# Tuning a nanobody against a RelE family toxin

The target is a RelE family toxin from a type II toxin-antitoxin system in Desulfonatronovibrionaceae, possibly a single domain of it. The binder is a 116-residue nanobody.

Target sequence: MSLASWKIRFDRHAKKELLSLDRQGQADIWSYLLNRIAPAEDPRIYGDPLRKDLAGFWKYRVGSYRIIVEIRDQELVVLVVRVGNRKNVYGGH

Starting design: EVQLVESGGGLVQAGGSLRLSCAASGSTVRILVAGWYRQAPGKQRVVVASIFDDGTTYYSNSVKGRFTISRDNAKNTVYLQMNSLKPEDTAVYYCWLLAESGEIYWGQGTQVTVSS

Modelled complex:
Amino acid sequence: MSLASWKIRFDRHAKKELLSLDRQGQADIWSYLLNRIAPAEDPRIYGDPLRKDLAGFWKYRVGSYRIIVEIRDQELVVLVVRVGNRKNVYGGH
Amino acid sequence: EVQLVESGGGLVQAGGSLRLSCAASGSTVRILVAGWYRQAPGKQRVVVASIFDDGTTYYSNSVKGRFTISRDNAKNTVYLQMNSLKPEDTAVYYCWLLAESGEIYWGQGTQVTVSS
């Protein structure tokens, strides 16, 4: 087992969203995931549960960015499903 | 399944240089983003440098101009050339990568100690 308790994985959509951010934004998000989420005993402590259509997902705040994850306890995986500015992550739709 | 192994750390005098390597082994992976972070005793982990799939890079202000990240895709290896080292650079250095699969891997770390 490494220093991290949780594996971080990006789904296809979130991976594209992450890579589309400027370099500082990517670095900030990566730093947050490494310092807060991966080593956490329970990654839910740092996030807020989402409701309605996104029930079962969790949100993290990193400056102006938001990270939406699904937490898979059996696999010890935090699956990132959305990454972006708070307007874009909530779908602005 | 994928293992990251860092090497190249050690003890060096201030002003000296070290080259860290991070080799990915096990299953073949396509690296989309790779980087290094470090952790000094009693401090938080700090992202040091990243290299992206288009070849562009990111450096924290504390290392900009002194450190160079690079990658050799044929060897699935990421390097960090560290020049003009300072005592403040003393830390355990960890590599990480984001694979095309979406998986993120990180290594066990290598100690770098810079004496004044």

Numbering runs sequentially along each chain, without an antibody scheme. All structures and outcomes here are computed, and none has been confirmed by experiment.

The nanobody's CDR3 lies along a target strand, where G102 makes a backbone hydrogen bond with the target's F10 and E103 forms a salt bridge with its R9. Binder residues W96 and I104 rest against W30 on a target helix. In CDR2, F52, T56 and Y58 gather around the target's R23, while framework residues Y37, R45 and V47 cover its S31, L34 and N35.

Every swap is in the binder, and each variant is compared with the baseline, the best design so far.

## 1. T56V, T57S, W96N and L98T

Suppose we introduce T56V, T57S, W96N and L98T. Is binding predicted to drop?

Prediction: Yes, it drops.

The variant has no reliable modelled pose. Valine cannot make T56's hydrogen bond to the target's R23, and asparagine offers far less surface to the target's W30 than tryptophan does. Either could matter, but the swaps cannot be separated.

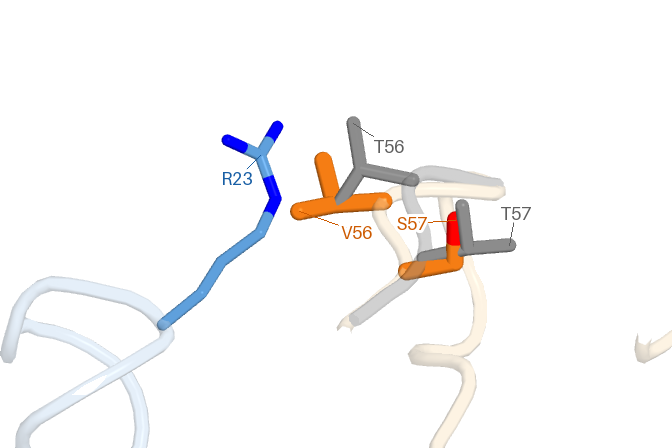
T56V and T57S near target R23, laid onto the earlier design's pose, with old side chains gray, new ones orange and target residues blue. Only one of the repeated predictions is pictured each time, with dashes for its possible hydrogen bonds; the text counts only contacts that most of the models share.

## 2. I104V

Can I104V, in CDR3, be regarded as beneficial for engaging the target?

Prediction: Yes, highly beneficial.

Valine keeps isoleucine's contacts with the target's I8, F10 and W30, and adds a backbone hydrogen bond with I8. The shorter side chain probably lets CDR3 settle closer to the target strand. This variant becomes the baseline.

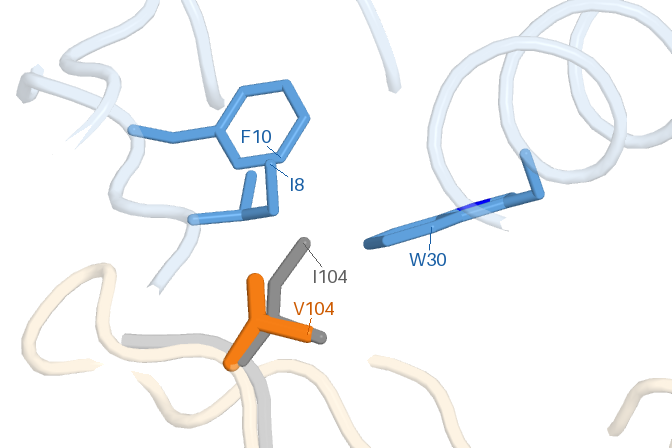
I104V beside target I8, F10 and W30.

## 3. L32I, D54I, Y58H and V104I

If you tried L32I, D54I, Y58H and V104I, what would you expect for binding?

Prediction: A steep decline.

No convincing pose emerges. V104I undoes the previous gain, making it a natural suspect. Histidine also offers less surface than Y58, which lies against the target's R23, Q24 and A27.

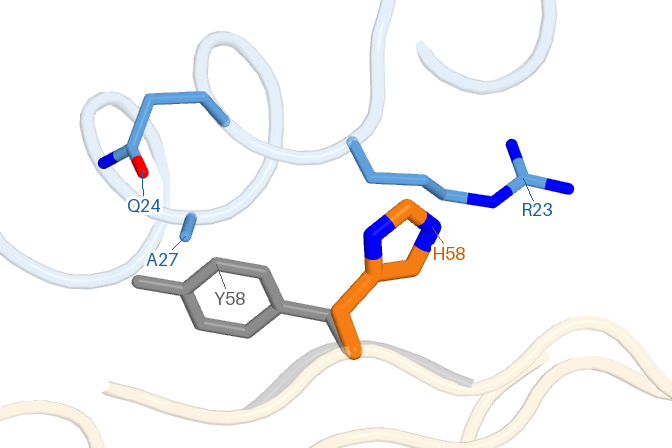
Y58H, laid onto the earlier design's pose, near target R23, Q24 and A27.

## 4. Y58I, L98F, E100D and E103D

Assume we make Y58I, L98F, E100D and E103D. Is binding predicted to weaken?

Prediction: No, it strengthens.

In CDR3, L98 touches the target's F10 and W30, while the larger F98 also reaches K15 and L18. D100 keeps the backbone hydrogen bond to the target's K15 and adds a salt bridge with it. D103 preserves the salt bridge to R9, and I58 covers the same target residues as tyrosine.

Fuller hydrophobic packing is a plausible explanation, though no swap can take sole credit. All four carry forward into the new baseline.

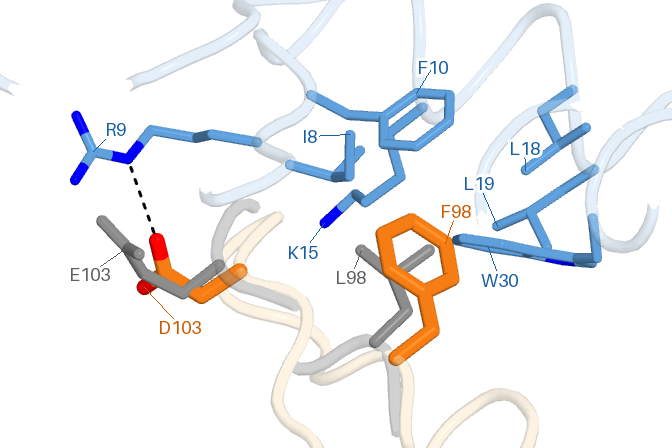
L98F and E103D with target residues including R9, F10, K15, L18 and W30.

## 5. S101T

Does S101T, in CDR3, help the nanobody engage the target?

Prediction: No, it is inconsequential.

Serine and threonine both merely graze the target's F10. The salt bridge from binder D100 to target K15 disappears, suggesting that it is dispensable. The baseline stays.

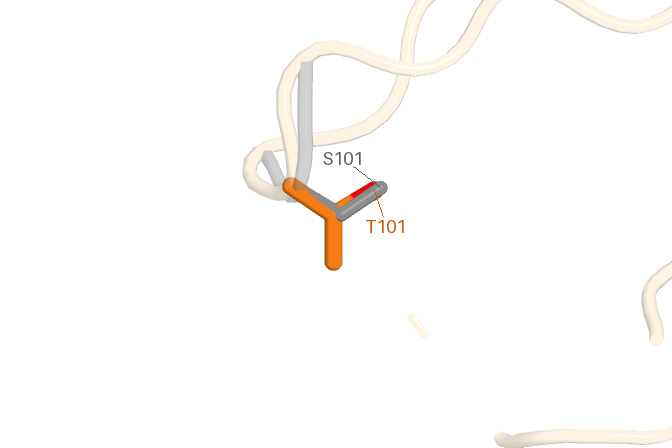
S101T, with no target residue close enough to draw.

## 6. I58Q, W96V, F98L and S101L

What would you anticipate from combining I58Q, W96V, F98L and S101L?

Prediction: A large decline in binding.

Q58 trades packing along the target helix for a hydrogen bond to Q24. L98 loses the target's F10 and L18, and V96 still touches W30 and L34 but with a much smaller side chain. Thinner hydrophobic coverage probably outweighs the new hydrogen bond.

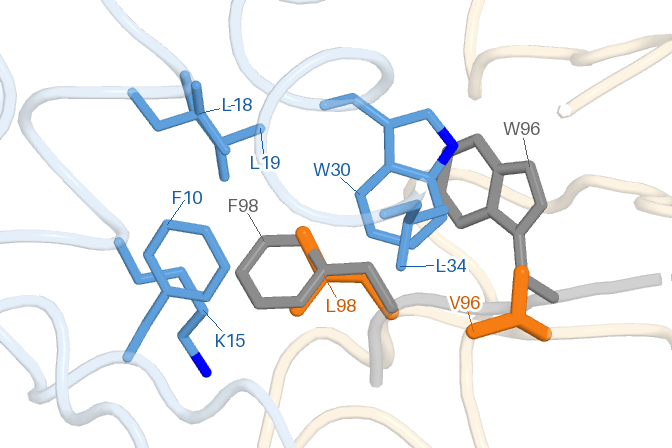
F98L and W96V near target F10, K15, L18, L19, W30 and L34.

## 7. V104G

Suppose we introduce V104G. Is binding predicted to fall?

Prediction: Yes, sharply.

Glycine retains the backbone hydrogen bond with the target's I8 but loses valine's packing against I8 and W30. Some framework and CDR2 contacts go too. With isoleucine also worse than valine, this position seems to need a compact side chain that still fills the space.

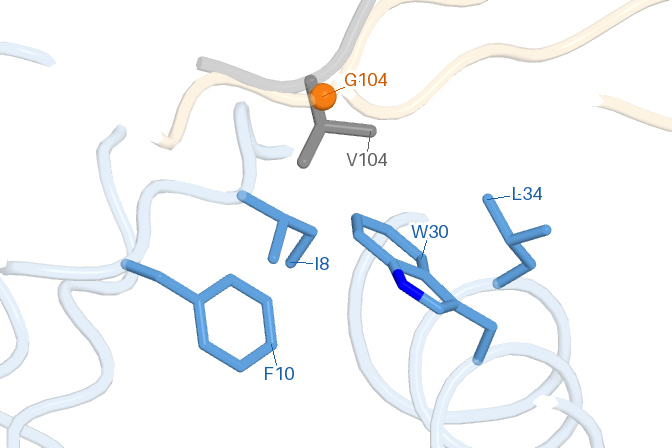
V104G beside target I8, F10, W30 and L34.

## 8. W96A

Can W96A be considered good for binding?

Prediction: No, it is strongly detrimental.

Tryptophan spans the target's W30 and L34, whereas alanine reaches only W30. Binder residues V33 and Y37 pick up contacts on that helix, but apparently cannot replace the broad aromatic ring.

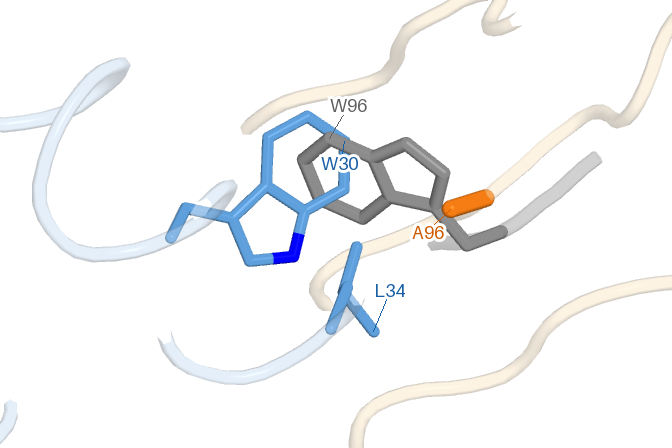
W96A beside target W30 and L34.

## 9. F52V, D53G, W96D and G102L

If you tried F52V, D53G, W96D and G102L, how would binding respond?

Prediction: It declines severely.

The variant cannot be placed reliably on the target. The swaps remove F52's ring from the target's R23 and Q26, remove D53's salt bridge to R23, and add bulk at the strand-pairing G102. Replacing W96 with a charge beside hydrophobic W30 and L34 could be damaging enough alone.

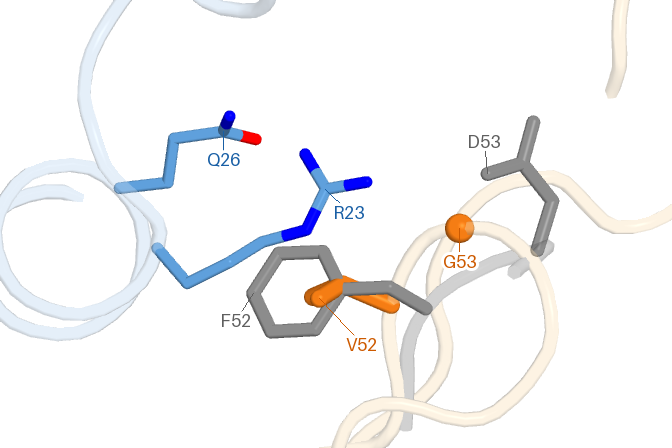
F52V and D53G, laid onto the earlier design's pose, near target R23 and Q26.

## 10. L32Y, A34T, D53S and S101T

Assume L32Y, A34T, D53S and S101T go in together. Is binding predicted to drop?

Prediction: No, it stays about level.

In CDR1, Y32 keeps leucine's contact with the target's K15 and adds L19, while binder position 34 makes no lasting contact either way. The binder's salt bridges from D53 to R23 and from D100 to K15 are lost. These changes may be minor or may cancel out. The baseline is unchanged.

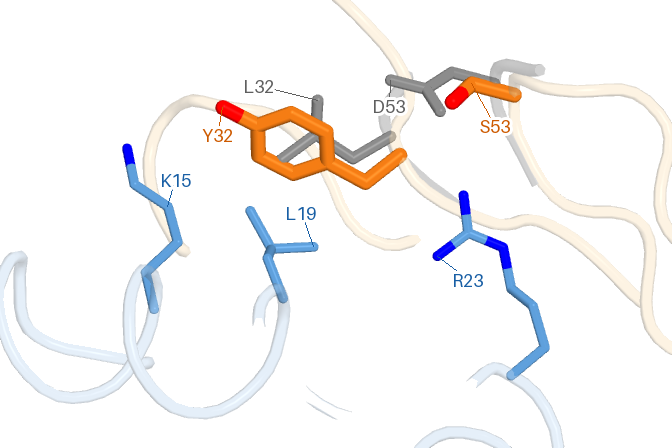
L32Y and D53S near target K15, L19 and R23.

## 11. D103Y

Is D103Y beneficial for engaging the target?

Prediction: No, it makes little difference.

Aspartate's salt bridge with the target's R9 gives way to a hydrogen bond and packing against the same arginine. A negative charge appears optional here, and the baseline keeps D103.

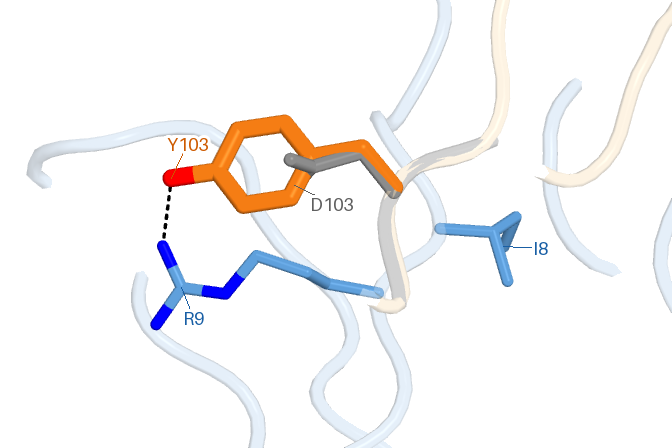
D103Y beside target I8 and R9.

## 12. I58L, F98V, D100Y and G102D

What outcome would you expect from I58L, F98V, D100Y and G102D?

Prediction: Much weaker binding.

There is no trustworthy pose to inspect. Valine is probably too small to span the target's F10, K15, L18 and W30 as F98 does. Aspartate may also disturb the backbone pairing between binder G102 and target F10.

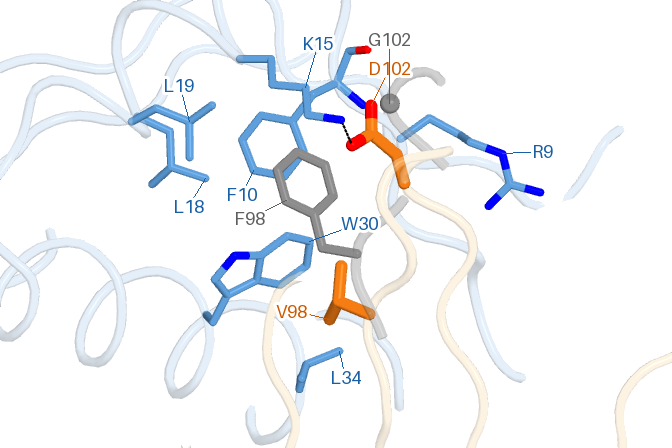
G102D and F98V with target residues including R9, F10, K15, L18 and W30.

## 13. F52N, I58L, G102V and D103G

Suppose we make F52N, I58L, G102V and D103G. Is binding predicted to suffer?

Prediction: Yes, greatly.

The modelled pose is uncertain. F52N removes the ring lying against the target's R23 and Q26, and D103G leaves no side chain to meet R9. Branched valine may also be unable to adopt G102's backbone shape.

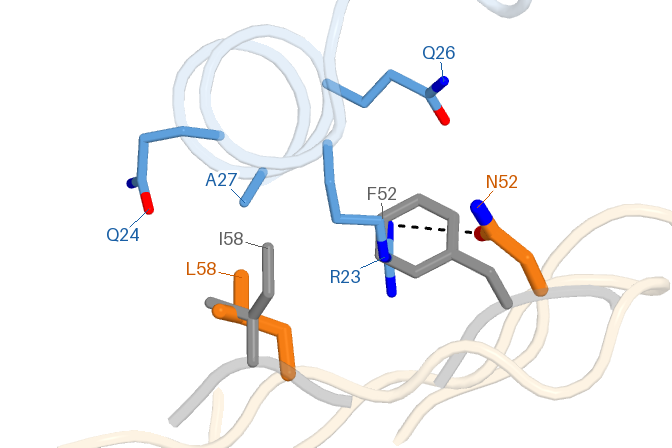
I58L and F52N near target R23, Q24, Q26 and A27.

## 14. D54W, I58Y, G102E and D103E

Can D54W, I58Y, G102E and D103E be counted as helpful for binding?

Prediction: No, together they are very harmful.

No dependable pose is found. Y58 and E103 both appear in earlier, well-placed designs, so suspicion falls on the other swaps. D54W gives up a salt bridge with the target's R23, and G102E alters the glycine paired with its F10.

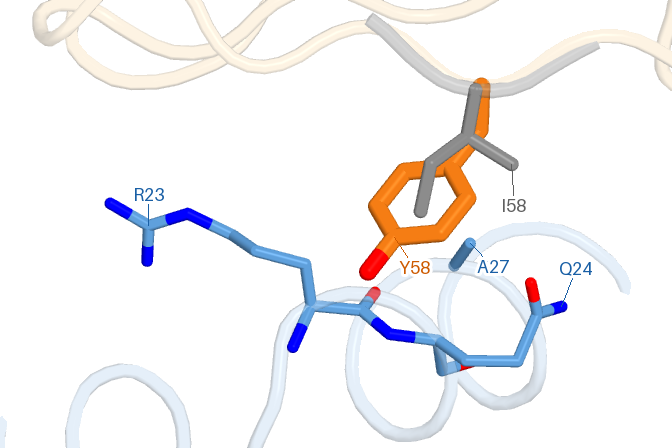
I58Y, laid onto the earlier design's pose, near target R23, Q24 and A27.

## 15. F98V

If you tried F98V alone, what would you anticipate?

Prediction: A major decline in binding.

This swap alone leaves the nanobody without a credible pose. Valine likely leaves a gap where F98 fits among the target's F10, K15, L18 and W30, which could also account for variant 12.

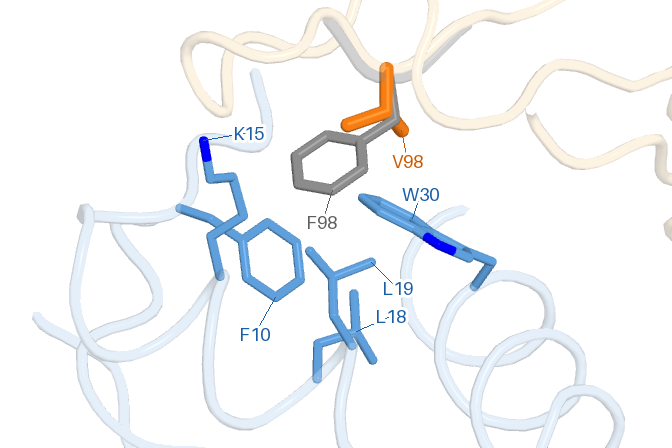
F98V among target F10, K15, L18, L19 and W30.

## 16. F52Y, D54L, F98Y and G102K

Assume we introduce F52Y, D54L, F98Y and G102K. Is binding predicted to drop?

Prediction: Yes, by a wide margin.

The placement is again unreliable. F98Y adds a hydroxyl to a largely hydrophobic site, and D54L removes a salt bridge to the target's R23. G102K puts a positive charge near the target's R12 and K15. Any of these could contribute.

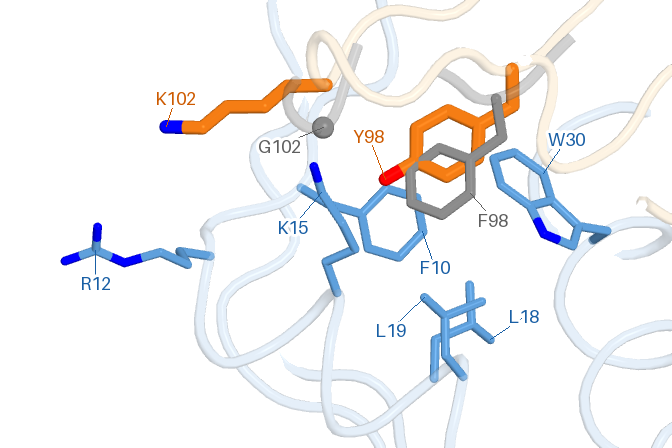
F98Y and G102K with target residues including F10, R12, K15 and W30.

## The best design and what this target wants

Variant 4 is the best overall, carrying Y58I, L98F, E100D, E103D and I104V. Its modelled interface is well defined, and it is predicted to bind far better than the starting design.

Final design: EVQLVESGGGLVQAGGSLRLSCAASGSTVRILVAGWYRQAPGKQRVVVASIFDDGTTIYSNSVKGRFTISRDNAKNTVYLQMNSLKPEDTAVYYCWLFADSGDVYWGQGTQVTVSS

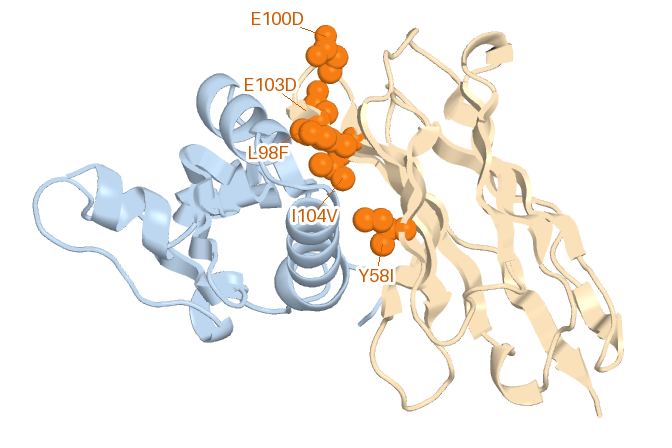
The whole final complex, with the target pale blue, the binder pale orange and side chains that differ from the start as orange spheres.

The predictions favor hydrophobic CDR3 side chains fitted around the target's W30: a broad tryptophan at binder position 96, phenylalanine at 98 and a compact valine at 104. Shrinking these to alanine, valine and glycine, respectively, is costly in each case.

They also favor backbone pairing with the target's I8 and F10. Glycine is the safest choice at binder position 102, although its replacements all come with other swaps. In CDR2, the favored arrangement has F52 and I58 against the target helix and D53 and D54 beside R23, though none is tested alone.

Binder positions 101 and 103 tolerate threonine and tyrosine, respectively, and individual salt bridges can be lost with little predicted effect. The main things to avoid are hollowing out the hydrophobic center and adding bulk where CDR3 meets the target strand.